Edits to a minibinder against a Triticinae histidine-containing phosphotransfer protein

Target sequence: MSAAALRSQLNEHISYMYATGILDEYYQQLQSPQDEGFVPEVINIFLGDADRMLNDITSLLNLPVVDFEMVGELVHQLKACSCSVGARKVNLACEHFRQFYKAKNKEGCLTALNLLRNEFYDVRGRLQAIMQLEQQIAALGPK

Starting binder, 63 residues: SRVSEIFIEWASFVARNVDDDDDDDDDAAEADSFIEFLRGMTNQRDAIFLVFPFVYRRLRRRQ

The two are predicted to dock like this:
């Protein structure tokens, strides 16, 4: 597949994510025609941090006694990094979660966690596809 | 400096816009100081790692 065809496929993916609200203007600040490595650096850090935080939240909620303050700390940290990279639906899912850990409502937290995980898995798969396309384009060189 | 201009532009946008509240004079100065610190760094990956904690601390101050 040509570099032009891959670039078009990449642009279609990104356009869909903006149109559906998966990404917002914070992600636009990451994008540049001049930069070949910056977006993958930031996104890989985000994906690793978010995955770790989600695993920790899951573990805390599965303990016999739930530390809702620590759950809240992790949800707020995840909100911060999702906001920074423009993962809008993850950010909004963190905000939705807030009411439940503030209320110390374990069942509400478990439902909110499921929503948050689904939004993260969706954006992760799409961002990974973007990064794979960027690597393929870079490997082809100027053609 | 090793940090790229694209990184500085992104970090500046995030640092200045992450908070929707309007108590903004101190916020602008804090963001300016943070960006100047980042601009002096030689490792871009380390600098990226500092953006998320900055955002966290800022959002936490709001509640």
């Amino acid at each position: 597949m040509s570099a032009a065809a891959l670039r078009s496929q990449l642009n279609e993916h990104i356009s869909y994510m903006y149109a559906t609200g998966i990404l917002d203007e914070y992600y636009q600040q990451l994008q540049s025609p001049q930069d070949e490595g910056f977006v993958p650096e930031v996104i890989n850090i985000f994906l690793g941090d978010a995955d770790r935080m989600l695993n920790d939240i899951t573990s805390l909620l599965n303990l016999p006694v739930v530390d809702f303050e620590m759950v809240g700390e992790l949800v707020h940290q995840l909100k911060a990094c999702s906001c920074s990279v423009g993962a809008r639906k993850v950010n909004l899912a963190c905000e939705h979660f807030r009411q439940f850990y503030k209320a110390k409502n374990k069942e509400g937290c478990l439902t909110a966690l499921n929503l948050l995980r689904n939004e993260f898995y969706d954006v992760r798969g799409r961002l990974q596809a973007i990064m794979q396309l960027e690597q393929q384009i870079a490997a082809l060189g100027p053609k | 400096s090793r940090v790229s201009e694209i990184f500085i532009e992104w970090a500046s946008f995030v640092a200045r816009n992450v908070d929707d509240d309007d108590d903004d004079d101190d916020d602008a100065a804090e963001a300016d100081s943070f960006i100047e610190f980042l601009r002096g760094m030689t490792n871009q990956r380390d600098a990226i790692f500092l953006v998320f904690p900055f955002v966290y601390r800022r959002l936490r101050r709001r509640q």

The site on this histidine-containing phosphotransfer protein was mostly helical. The binder's first helix lay against target Y26, Q29, L30 and F38, while its third ran from target E41 and I45 across C81 and A80 to H76 and E73. Both reached target V42 and S84. Every structure and binding effect described here was predicted by computation, not measured.

Each mutant was compared with its parent, the best design up to that point. The first, W10L with F52T, was predicted to impair binding severely. Binder W10 had nestled among target Q29, L30, F38 and V42 and hydrogen-bonded to the S84 backbone, while binder F52 had met target F46, C81, S84 and V85. The mutant could not be placed reliably, probably because the smaller side chains left this surface unfilled.

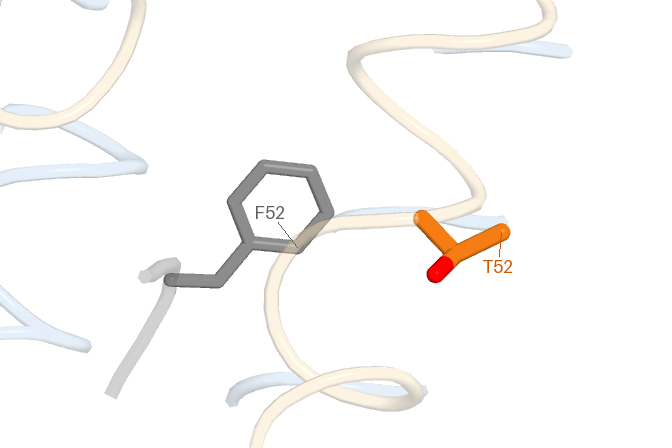
F52T with the parent overlaid on the mutant, in the close-up colours of gray for the old side chain, orange for the new and blue for any target residues. Each close-up shows one of several predicted models, with close polar atoms joined by dashes; the discussion ignores those that don't recur across predictions.

W10T with F13H was also expected to hurt greatly, and gave no dependable pose. Besides the tryptophan, it removed the phenyl ring lying against target E25, Y26 and Q29. Threonine can reproduce neither the breadth nor the reach of an indole.

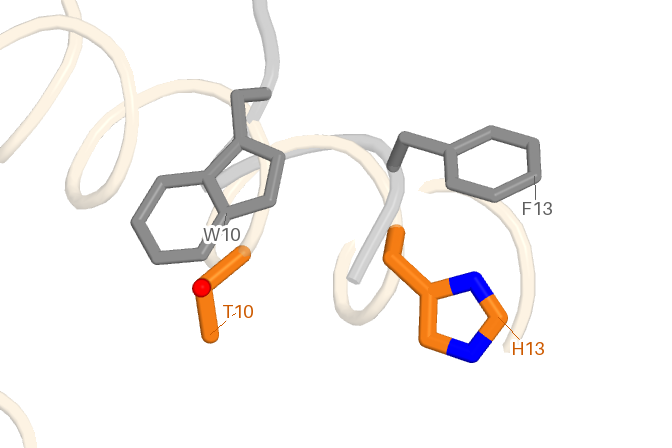
W10T and F13H, with the parent overlaid on the mutant.

For F7I with Y56T, the prediction was a large loss of binding. Binder F7 had touched target F38, and binder Y56 had hydrogen-bonded to target E73 while resting on H76 and Q77. With the mutant's placement uncertain, the contacts could not say which edit mattered.

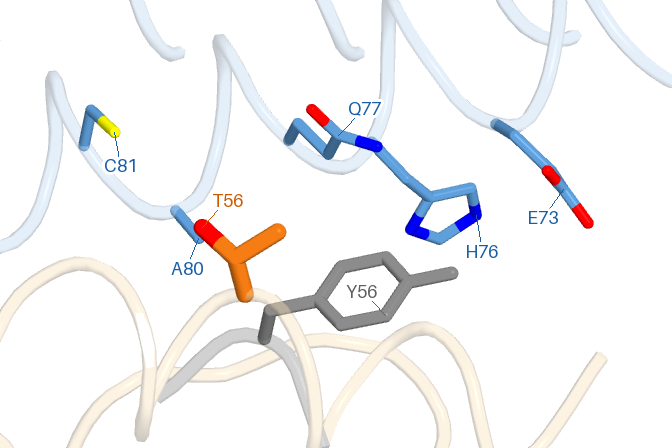
Y56T beside target E73, H76, Q77, A80 and C81.

F7H with V18F was predicted to impair binding. The binder sat differently, and neither new residue held a steady contact. Position 7 lost target F38, and position 18 lost its backbone hydrogen bond to target Y26.

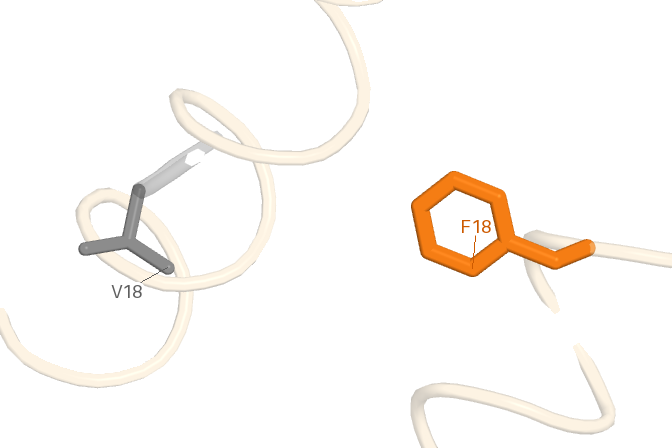
V18F, with the parent overlaid on the mutant.

Pairing D22A with L59Q was expected to hurt badly, and left no trustworthy pose. Binder D22 lay in a loop without lasting target contact, whereas L59 covered target A80. A polar amide over that methyl group seemed the likelier cause, though an effect on the loop was possible.

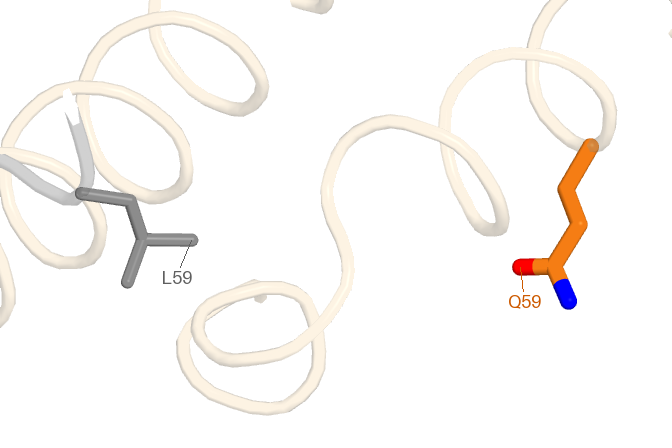
L59Q, with the parent overlaid on the mutant.

I6S with Y56D was predicted to improve binding greatly, and this mutant became the parent. Binder S6 kept target F38 and touched D35 instead of S32. Binder D56 gave up the hydrogen bond to target E73 for one to H76, and lay against Q77 and A80. Binder F49 also gained contact with target D49, and binder R60 settled against target H76. The shorter side chains may have let the helices seat more closely, but neither edit was tested alone.

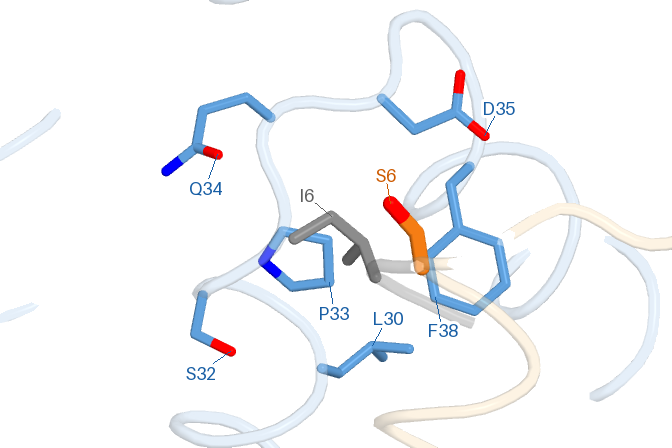
I6S near target S32, D35 and F38.

S4L with W10V was predicted to impair binding sharply, and no reliable pose emerged. Leucine could not supply the side-chain hydrogen bonding of binder S4, which had bonded to target D35, and valine was probably too small for the tryptophan's place between target L30, F38, V42 and S84.

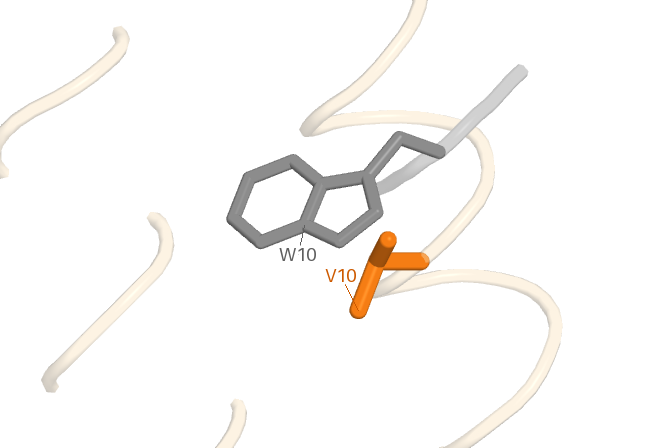
W10V, with the parent overlaid on the mutant.

F13Y with F52D was expected to hurt severely, again without a credible placement. Tyrosine only added a hydroxyl to the ring beside target Y26 and Q29. Aspartate put a charge where a phenyl ring had covered target C81, S84 and V85, plausibly the costlier change because burying a carboxylate strips away its water.

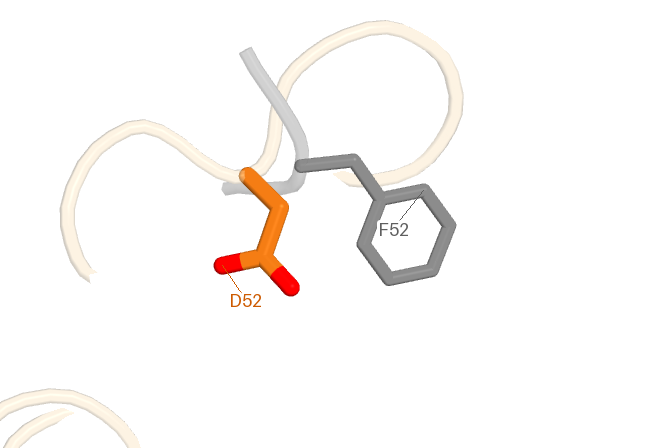
F52D, with the parent overlaid on the mutant.

F49R with Q63E was expected to help, and both edits were carried forward. Binder R49 still lay on target I45 and added a salt bridge to target D49. Binder E63 kept the hydrogen bond to target H76 and turned the one to R98 into a salt bridge. These pairings apparently outweighed the like charges nearby, target R52 for the arginine and target E95 for the glutamate.

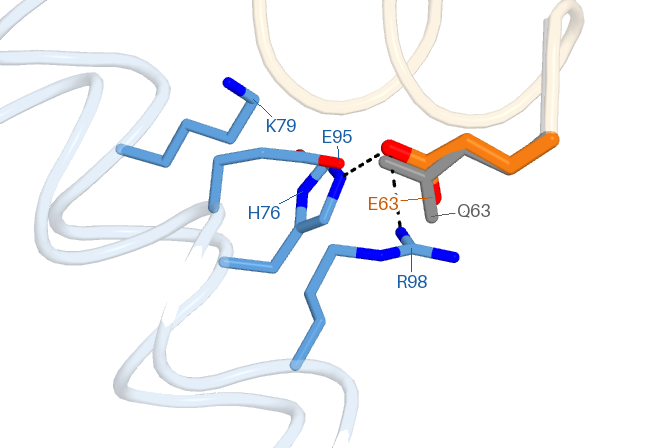
Q63E among target H76, K79, E95 and R98.

The mutant carrying F13M and L59R was predicted to impair binding. Binder M13 traded target Y26 for S32, while binder R59 left target H76, K79 and A80 for a salt bridge to D24 and a hydrogen bond to the C83 backbone. The binder shifted, and its W10 lost target V42 and S84, which may have cost more than the new bonds returned.

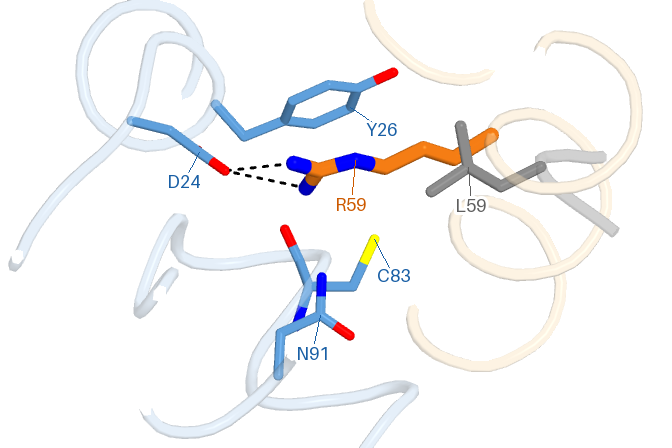
L59R with target D24, Y26, C83 and N91, the parent overlaid on the mutant.

E9S with N17T left predicted binding about the same, so the parent stayed. Binder position 9 only grazed target Q29 either way. Binder T17 kept the backbone hydrogen bond to target Y26 and added another to that residue, without evident benefit.

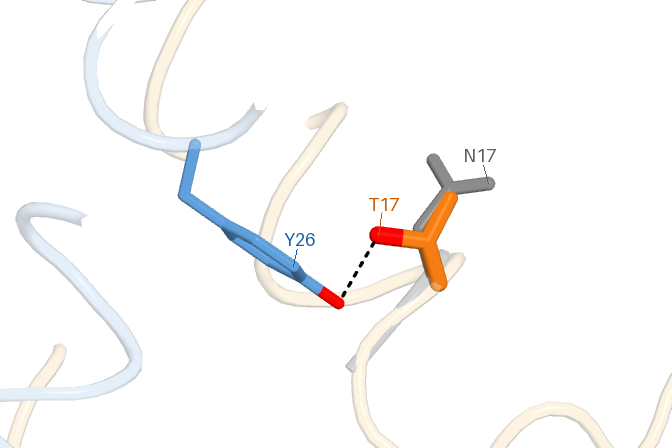
N17T beside target Y26.

V14Y with Q44K was expected to hurt greatly. Binder Y14 made new hydrogen bonds to the target backbone at Y26, C83 and S84, and binder K44 replaced a hydrogen bond to target E41 with a salt bridge. However, binder N17 and V18 both lost their backbone bonds to target Y26, and binder L59 lost target K79. The bulky tyrosine may have wedged apart a region where valine fitted closely.

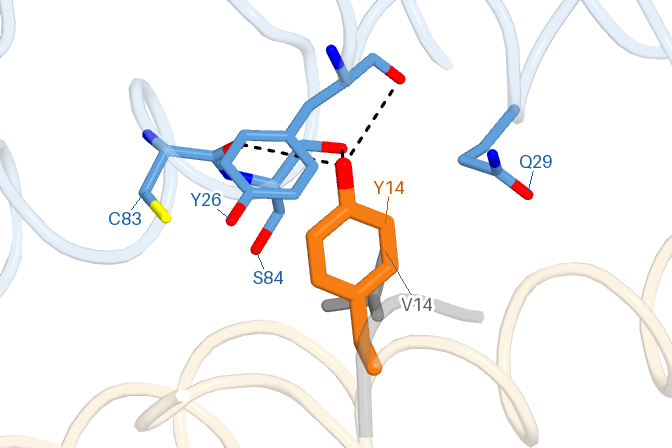
V14Y among target Y26, Q29, C83 and S84.

A large impairment was also predicted for Q44N with L59Q. Binder N44, one methylene shorter than glutamine, lost the hydrogen bond to target E41, and binder Q59 only brushed the target H76, K79 and A80 surface that leucine had covered. The pose shifted, suggesting that the third helix was less securely held.

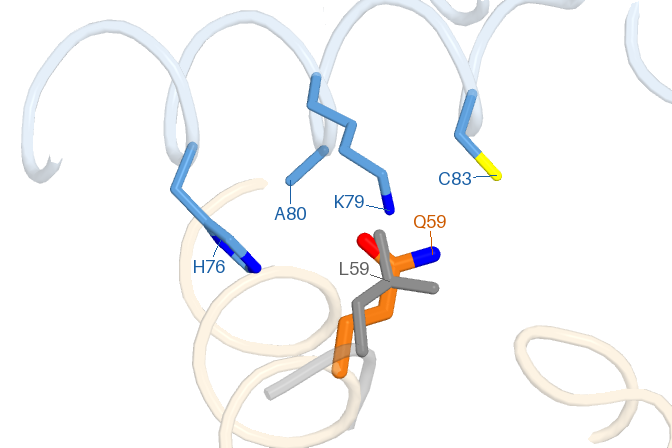
L59Q near target H76, K79, A80 and C83.

N17T with R60K was expected to make little difference and was not kept. Binder T17 still hydrogen-bonded to target Y26. Binder K60 stayed against target H76 but lost the salt bridge to E73, so that bridge appeared dispensable.

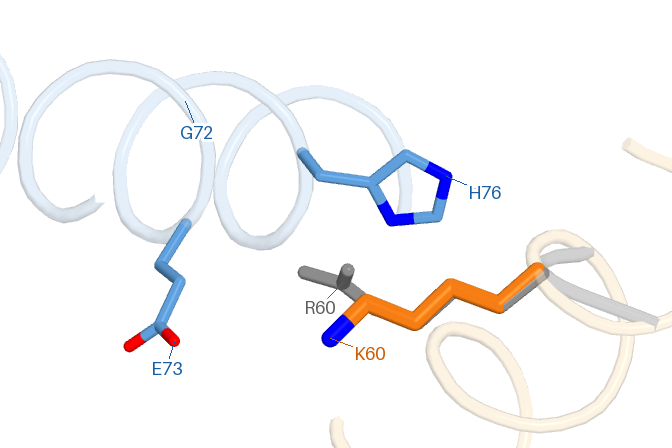
R60K beside target G72, E73 and H76.

F7I with F52I was predicted to impair binding. Binder I7 still touched target F38, but binder I52 kept only C81 and lost S84. Binder Q44 also lost its hydrogen bond to target E41, and binder D56 came off target Q77 and A80. Hydrophobicity alone may not have been enough to replace the flat ring at position 52.

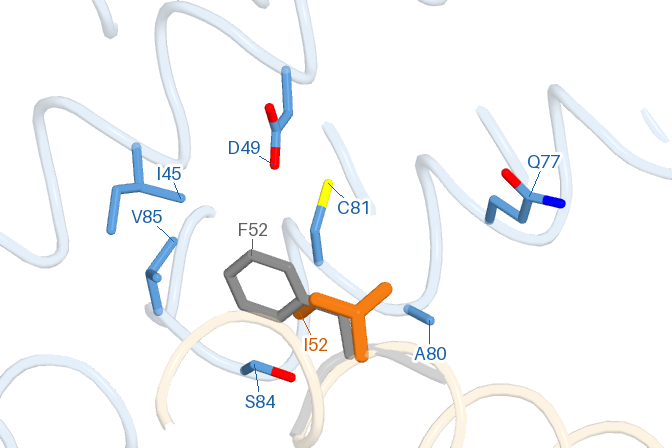
F52I with target I45, A80, C81, S84 and V85.

Combining E9S with R60K neither helped nor hurt appreciably in the prediction, and the parent was retained. Binder S9 remained marginal to target Q29, and binder K60 again kept target H76 without the E73 bridge. A hydrogen bond appeared between binder S4 and target D35.

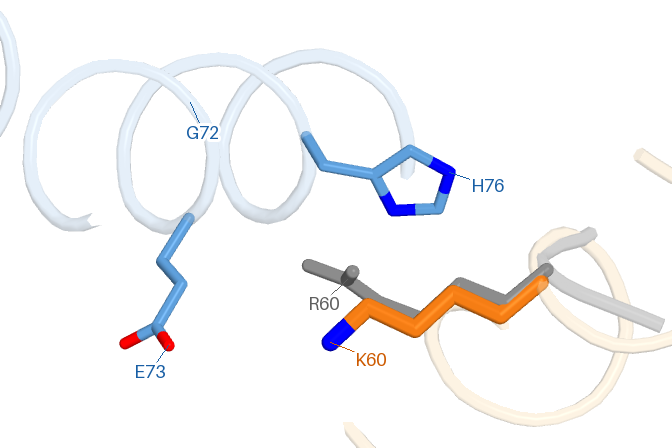
R60K with target G72, E73 and H76.

F7L with N17R likewise left expected binding essentially unchanged and was not adopted. Binder L7 preserved the contact with target F38, suggesting that a ring was unnecessary there. Binder R17 exchanged the backbone hydrogen bond to target Y26 for contact with that residue and a salt bridge to E25, apparently an even trade.

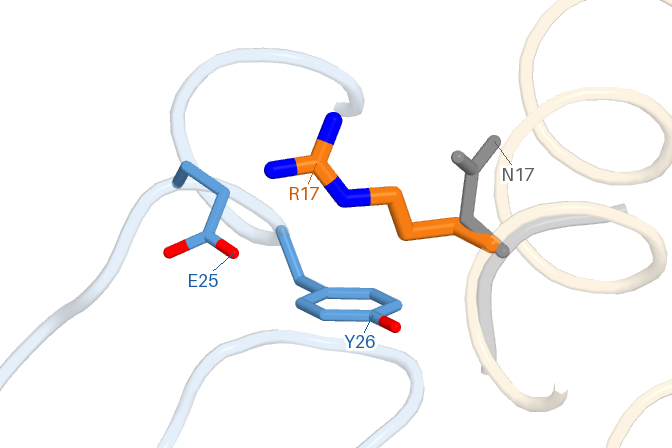
N17R beside target E25 and Y26.

S6R with Q44R was expected to hurt. Binder R6 hydrogen-bonded to the target backbone at Q29, L30 and Q31, and binder R44 formed salt bridges with target D35 and E41, while binder E63 lost its packing against target H76. These mostly added contacts did not explain the result, though ordering and desolvating two arginines could be costly.

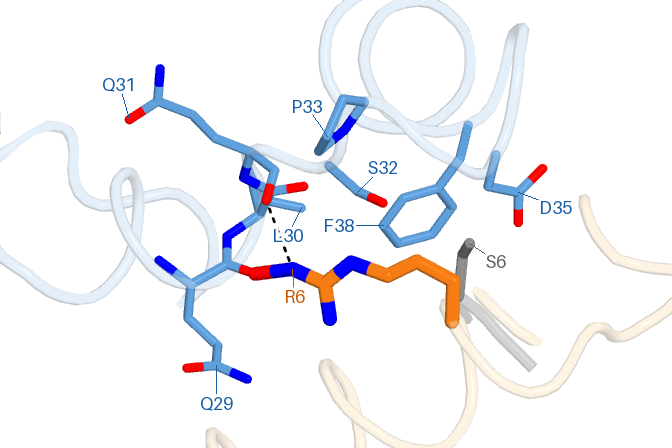
S6R among target Q29, L30, Q31, S32, D35 and F38.

The best design carried I6S, Y56D, F49R and Q63E, and was predicted to bind far better than the starting binder.

Final sequence: SRVSESFIEWASFVARNVDDDDDDDDDAAEADSFIEFLRGMTNQRDAIRLVFPFVDRRLRRRE

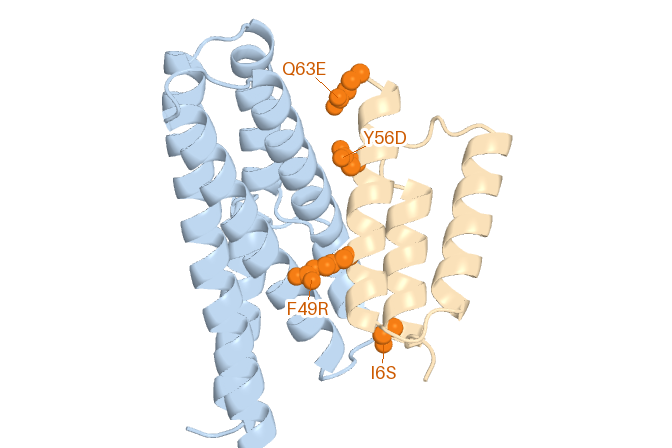
The final complex, with the target pale blue, the binder pale orange and the side chains changed from the start as orange spheres.

Against this target, the predictions favored an aromatic core, with binder W10 between target L30, F38, V42 and S84, and binder F52 over target C81 and S84. Around it they favored nonpolar binder side chains: F13 and a compact V14 at target Y26, phenylalanine or leucine at position 7 against target F38, and L59 over target A80. Binder R45, I48 and V55 also lined the interface but were never varied. At the edges, the preferred combination was a small S6, Q44 reaching target E41, D56 bonding to target H76, and R49 and E63 paired with target D49 and R98. Binder positions 9, 17 and 60 tolerated the substitutions tried.

The predictions disfavored mutants that shrank binder W10 or F52, made position 59 polar, enlarged position 14 or replaced Q44, even when new hydrogen bonds or salt bridges appeared. Because all edits came in pairs, each preference for a single position remained an inference.